The target is sulfur reduction protein DsrE from Thermodesulfobacteriaceae, possibly a single domain of it: MRFLILISSDNPEVVWNAFRISNLILDQGDQASVFLNGPSVAYQKIDSQRFPIRKLARDLVLKGGHLWA

The starting binder is a nanobody, numbered sequentially along its chain: QVQLQESGGGLVQAGGSLRLSCAASGTISSIQLMGWYRQAPGKERELVASILRSGIAIYADSVKGRFTISRDNAKNTVYLQMNSLKPEDTAVYYCAVSSIPSGTRVGAVDYWGQGTQVTVSS

Backbone model:
């Protein structure tokens, strides 16, 4: 199935967990599109070693997921 | 043990709206994911929408733009606003909760509601 994941937060842990769930959906064999809304469009700025958001966003796209705002 | 009380189903004409509610009670301290699955006759139970405690929402593409999921963490209640209903939305809708952010899989659901019938007539 195809799923849409909506992210509207700039909290690093929240954004990180949203990308983790999106990657899990892809690993389970479904399709995932992530829509970044409002503060979350700045997700690359809140990336860190503790919350590796950039890596998970890259993994999403490499697995055939879609990321847009 | 967790108990789920669903309400808000029924019969509605195509283009109409319904709002489902599901209140969780009991040992609820670890509920992370709340959501709605549906099962039409002869079909597998499928995720409609789910929402994390943090507010992250997941929608099946078939309902995006028509359905809105929300939750009240203080009341441990999840809501599904269903607008622009179509006959193909006809199903039994099940409230579901999980202690982990488990994606879309039925097998990861910890507790199920009894189900509420939604019937959309043309």

All structures and binding effects here are model predictions, and experiments might show something different.

What happens when the binder takes I56R and Y59V in CDR2? Predicted affinity decreases sharply, and the starting design remains the running best. Ile56 packs against the target's helical Val14, Asn17 and Ala18, while Tyr59 makes a backbone hydrogen bond to target Leu4 and covers Leu6. The variant has no reliable pose. A charge on a largely nonpolar patch or the missing ring could be responsible.

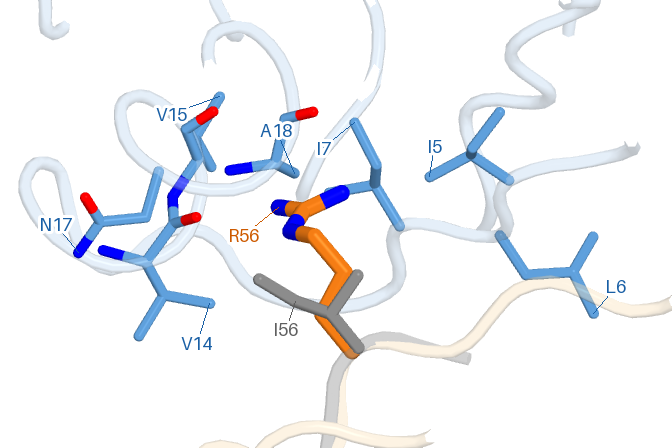
I56R on the earlier pose near target Val14, Asn17 and Ala18, with the old side chain gray, the new one orange and target residues blue. Only one of the repeated predictions is pictured each time, with dashes for its possible hydrogen bonds; only those that persist from model to model count as bonds in the text.

How does the binder fare with A57L in CDR2 and P101A in CDR3? Predicted affinity increases, and both mutations enter the running best. Leu57 keeps alanine's backbone hydrogen bond to target Leu6 and adds packing against it. Pro101 grazes target Ile21 and Leu24, and Ala101 only Ile21. The new leucine pairing plausibly helps, although the mutations are not tested apart and some contacts elsewhere are lost.

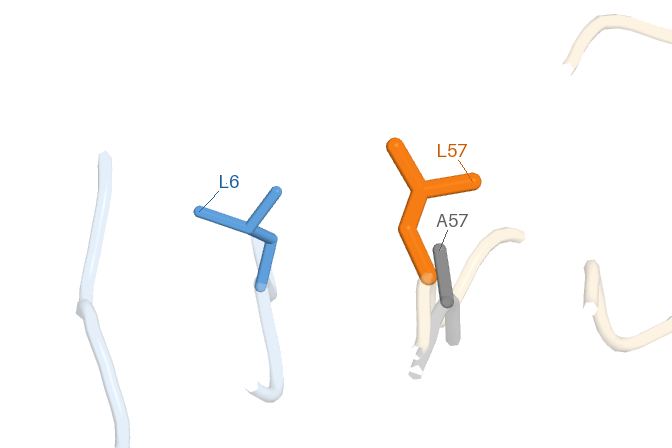
A57L beside target Leu6.

What do S54A in CDR2 and S98T in CDR3 do? They increase predicted affinity, and both are carried forward. Ser54 packs against target Val14, whereas Ala54 only brushes Val14 and Ser9. Neither residue at binder position 98 steadily touches the target. The benefit may be indirect, since binder Gly55 gains a backbone hydrogen bond to target Ser8, extending the pairing between the chains.

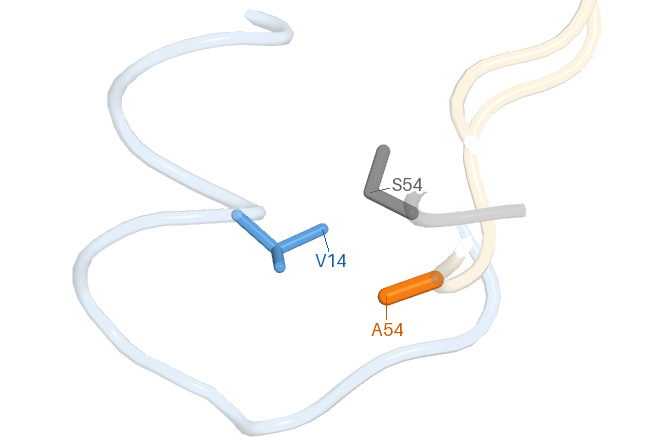
S54A beside target Val14.

Suppose Y59M is combined with R105Y in CDR3? A large decrease in predicted affinity follows, so neither is kept. In the running best, Arg105 packs against target Gln28, hydrogen bonds to its backbone and forms a salt bridge with target Asp30. Tyrosine cannot supply that charge, and methionine removes the ring over target Leu6. With no dependable pose, either loss remains a possible cause.

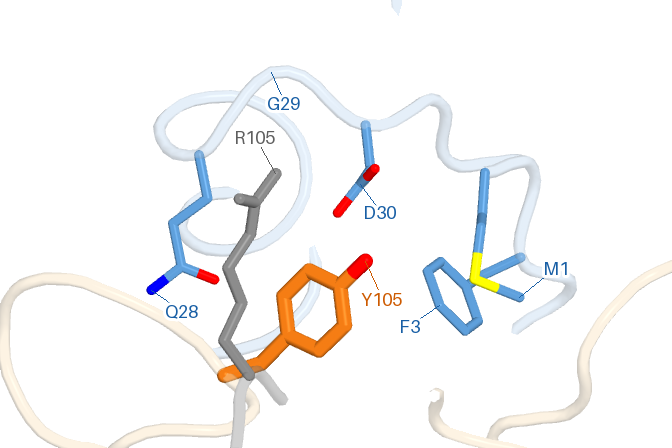
R105Y on the earlier pose near target Gln28 and Asp30.

And if I58W in CDR2 accompanies R105S? Predicted affinity decreases steeply, and the running best stands. Ile58 sits among the target's Phe3, Ile5 and Ile21, a hydrophobic cluster spanning strand and helix. Tryptophan may be too bulky there, while serine lacks arginine's reach and charge for target Asp30. The model cannot place this variant with confidence.

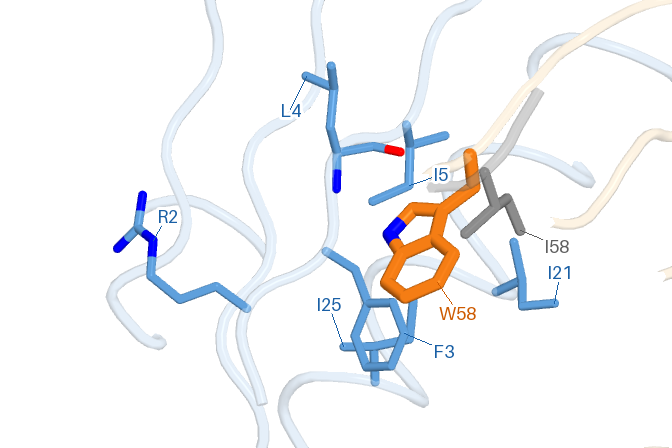
I58W on the earlier pose among target Phe3, Ile5 and Ile21.

What is the effect of G55F alone in CDR2? Predicted affinity is essentially unchanged, and glycine stays. Phe55 preserves the backbone hydrogen bond to target Ser8 and adds packing against Ser9. There seems to be room for a ring, but a small polar loop residue probably offers it little hydrophobic surface.

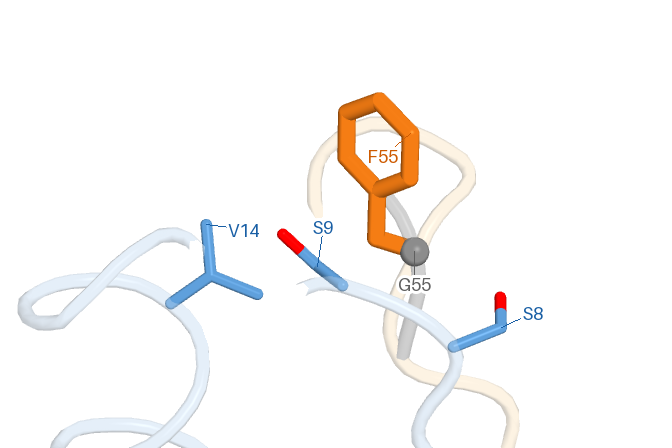
G55F near target Ser8, Ser9 and Val14.

Where do I31V in CDR1 and G103L in CDR3 leave the design? Predicted affinity holds about level, and neither is adopted. Ile31 skims target Glu13 and Asn17, while valine makes no steady contact. Gly103 lightly touches target Ile21, Leu24 and Gln28, and leucine only Ile21. Nearby, binder Thr104 trades target Ile25 for Phe3, and Arg105 loses its backbone bond to target Gln28, so the rearrangement brings no net benefit.

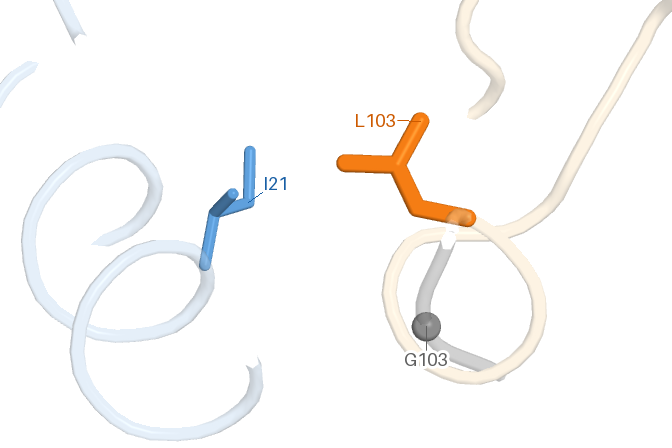
G103L near target Ile21, with the old binder laid onto the new pose.

What comes of pairing L57F with R105N? Predicted affinity decreases, and the pair is dropped. Phe57 retains both the backbone bond and the packing with target Leu6. Asn105, however, only grazes target Gln28, giving up arginine's hydrogen bond and its salt bridge to Asp30. That loss is the likelier explanation, despite new contacts elsewhere in CDR3, though this step does not isolate it.

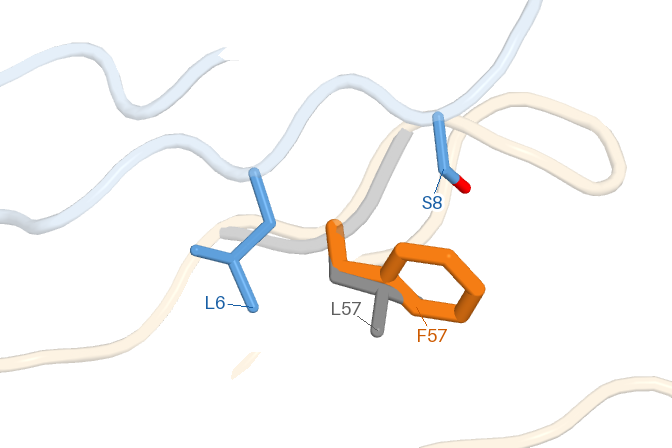
L57F near target Leu6 and Ser8.

How does the binder respond to Y59F? There is no appreciable change in predicted affinity, and tyrosine is retained. Phenylalanine makes the same backbone bond to target Leu4 and the same packing against Leu6, although neighboring binder Ala60 slips off target Phe3. The tyrosine hydroxyl therefore appears dispensable.

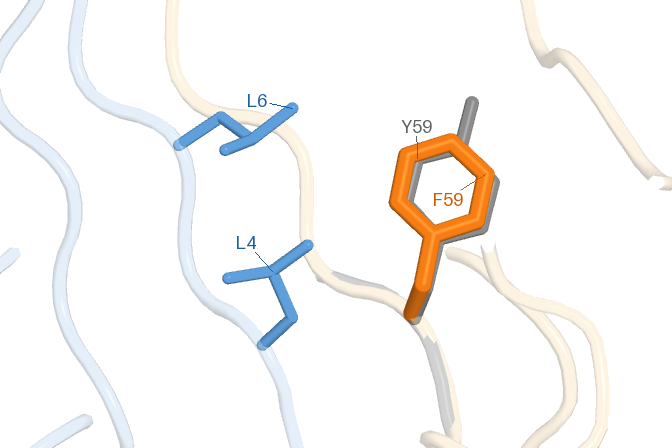
Y59F beside target Leu4 and Leu6.

What follows from L57A together with T104S in CDR3? Predicted affinity decreases greatly, leaving the running best as it is. Leu57 covers target Leu6, and Thr104 packs against the helical target residues Ile21 and Ile25. Both mutations trim away nonpolar surface, and no trustworthy pose emerges. The starting design docks with Ala57, which casts suspicion on the lost threonine methyl or on the combination.

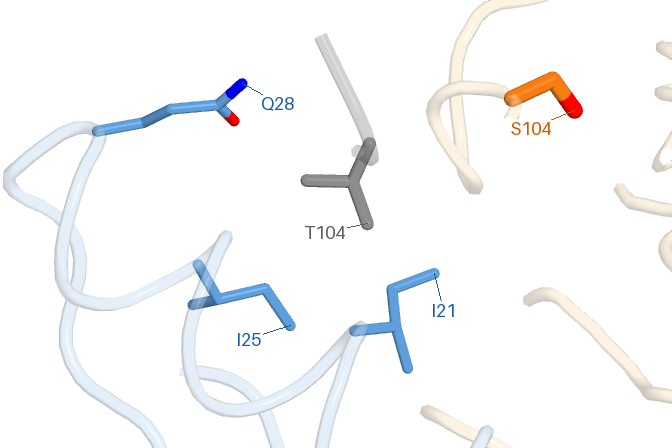
T104S on the earlier pose near target Ile21, Ile25 and Gln28.

What about I56D with T104I? The decrease in predicted affinity is large, and both are discarded. Ile56 rests on target Val14 and Ala18, where burying an aspartate would probably be costly. Isoleucine might suit Thr104's partners, target Ile21 and Ile25, but it adds bulk and removes a hydroxyl. The pose is too uncertain to separate these effects.

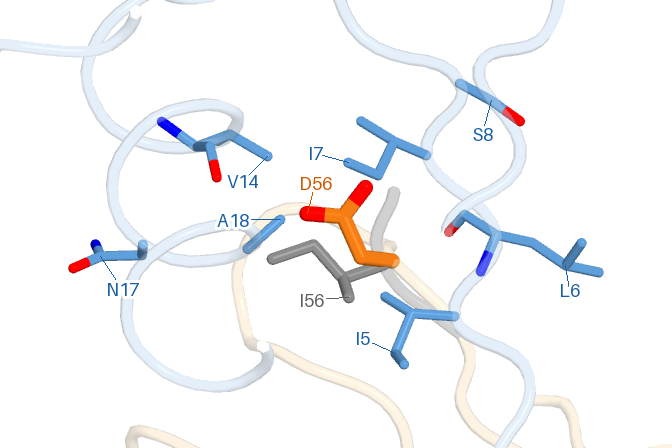
I56D on the earlier pose near target Val14, Asn17 and Ala18.

How does the single mutation I100V in CDR3 turn out? Predicted affinity increases, and Val100 joins the running best. Isoleucine packs against target Asn17 and Ile21, while valine here keeps only Asn17. The contacts do not explain the gain, though a shorter side chain may let the loop settle more easily against the helix.

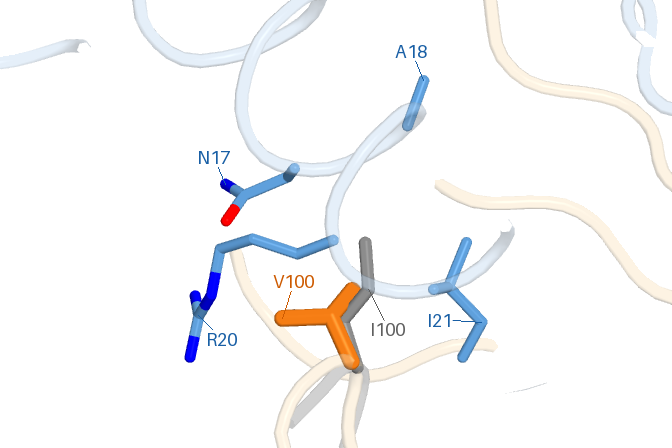
I100V near target Asn17 and Ile21.

What happens with G55V and Y59N together? Predicted affinity decreases, and neither is carried forward. Val55 packs against target Ala18, and the backbone bond to target Ser8 passes to binder Ala54. Asn59 touches target Phe3 but loses tyrosine's bond to Leu4 and its packing on Leu6. Binder Ile56 also leaves target Val14 and Ala18, suggesting that CDR2 has shifted along the strand into a poorer fit.

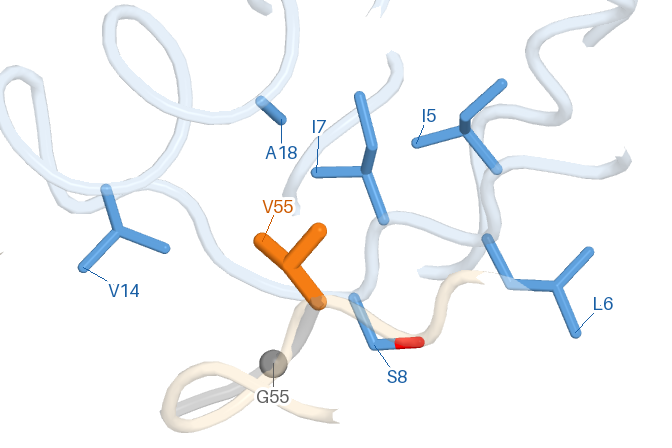
G55V near target Ser8, Val14 and Ala18.

How do V100Y and R105H play out in CDR3? They decrease predicted affinity sharply, so the running best is unchanged. Val100 lies against target Asn17, where a tyrosine may crowd the helix. Histidine is shorter than arginine and mostly uncharged, making it an unlikely partner for target Asp30. Both explanations are tentative, as the variant finds no convincing pose.

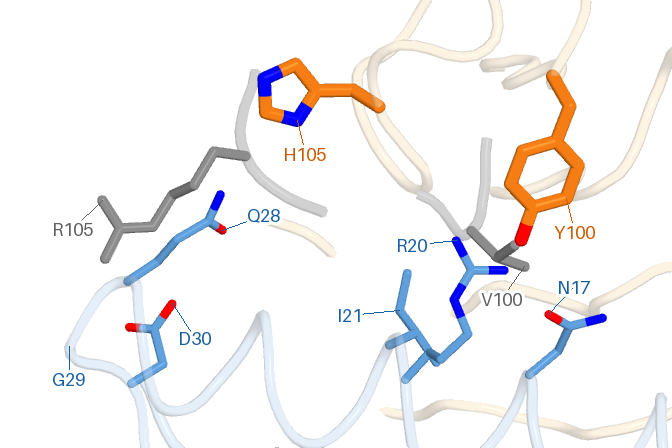
V100Y and R105H on the earlier pose near target Asn17, Ile21, Gln28 and Asp30.

What does T104W do on its own? Predicted affinity decreases markedly, and threonine stays. Thr104 packs against both target Ile21 and Ile25, but tryptophan keeps only Ile25, while binder Val100 picks up target Arg20. The large ring probably displaces the loop. Serine and isoleucine also appear in poorly faring pairs, which is consistent with a close fit around threonine.

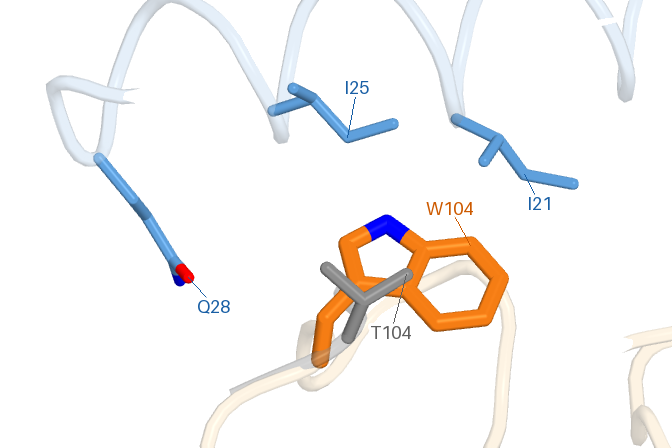
T104W near target Ile21, Ile25 and Gln28.

And Y59N alongside S102T in CDR3? This step decreases predicted affinity and is not kept. Asn59 holds the backbone bond to target Leu4 but no longer covers Leu6. Ser102 only brushes target Leu24 and Gln28, whereas Thr102 hydrogen bonds to Gln28 through its backbone. Binder Thr104 also loses target Ile25. Since phenylalanine is tolerated at position 59 and every variant without a ring there fares worse, aromatic packing probably matters, although those variants all carry a second mutation.

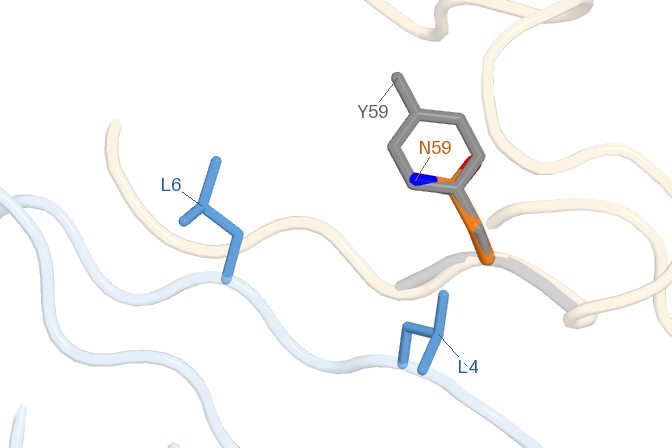
Y59N beside target Leu4 and Leu6.

What results from G103Q alone? Predicted affinity shows a large decrease, and glycine remains. Its light contacts with target Ile21, Leu24 and Gln28 disappear, and binder Thr104 loses target Ile21, though other contacts form along the helix. Leucine is tolerated here alongside I31V, so size alone is an unlikely cause. Glutamine's polar amide may sit poorly beside this hydrophobic face.

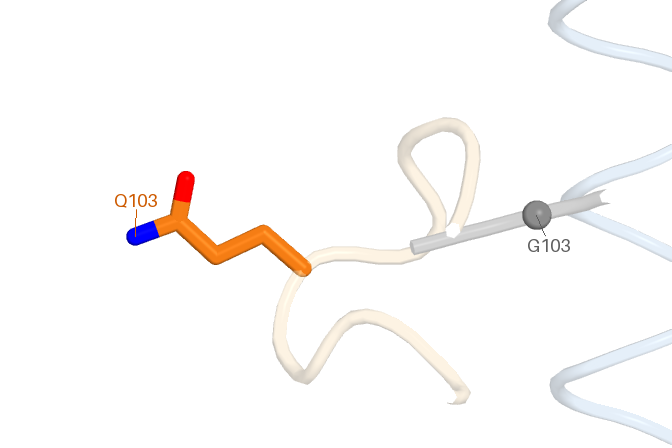
G103Q, with the old binder laid onto the new pose and no target residue close enough to be drawn.

How does L52Y in CDR2 affect the design? Predicted affinity increases, and the mutation is adopted. Leu52 only just reaches target Asn17, while Tyr52 packs against Val14 and Asn17 and hydrogen bonds to Asn17. Binder Arg53 also gains contact with target Val14, and Ile56 with target Ile7. Tyrosine seems well matched to this mixed patch, offering a ring for packing and a hydroxyl able to pair with an amide.

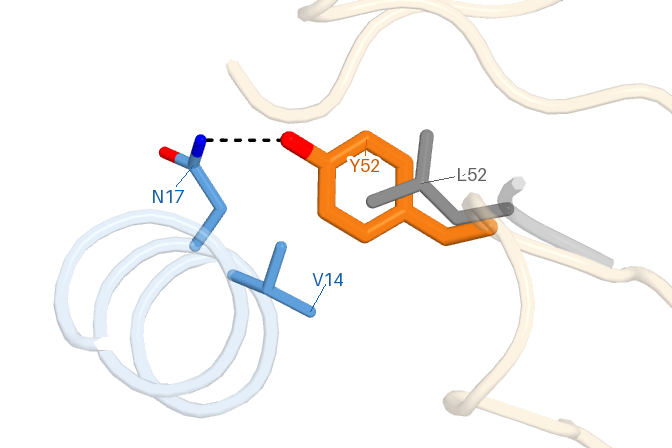
L52Y beside target Val14 and Asn17.

Which design is best overall? The one carrying L52Y, S54A, A57L, S98T, I100V and P101A, which has a confidently modelled interface and a large increase in predicted affinity over the start.

Its sequence is: QVQLQESGGGLVQAGGSLRLSCAASGTISSIQLMGWYRQAPGKERELVASIYRAGILIYADSVKGRFTISRDNAKNTVYLQMNSLKPEDTAVYYCAVTSVASGTRVGAVDYWGQGTQVTVSS

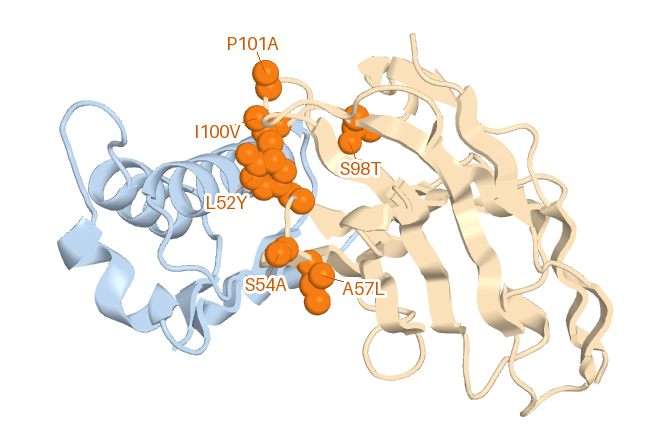
The whole final complex, with the target pale blue, the binder pale orange and side chains that differ from the start as orange spheres.

What does this target want from a binder? The predictions favor backbone pairing along its first strand and the adjoining loop, with binder Asp61, Tyr59, Leu57 and Gly55 bonding to target Arg2, Leu4, Leu6 and Ser8, respectively. Hydrophobic side chains accompany that pairing: leucine at 57 and an aromatic ring at 59 over target Leu6, Ile58 against target Phe3 and Ile5, and Ile56 against target Ile7, Val14 and Ala18. Framework residues Glu46, Leu47, Ala60 and Lys64 add packing at the target's N-terminal end.

Along the target's helix, the predictions favor tyrosine at binder position 52 for Val14 and Asn17, a compact valine at 100 for Asn17 and Ile21, and threonine at 104 for Ile25. Arginine at 105, beside target Gln28, also looks worth keeping, although its salt bridge to Asp30 is absent from the final model.

The clearest things to avoid, each tested alone, are tryptophan at binder position 104 and glutamine at 103. Paired mutations also argue, less firmly, against a charge at 56, large rings at 58 or 100, losing the ring at 59 and replacing Arg105.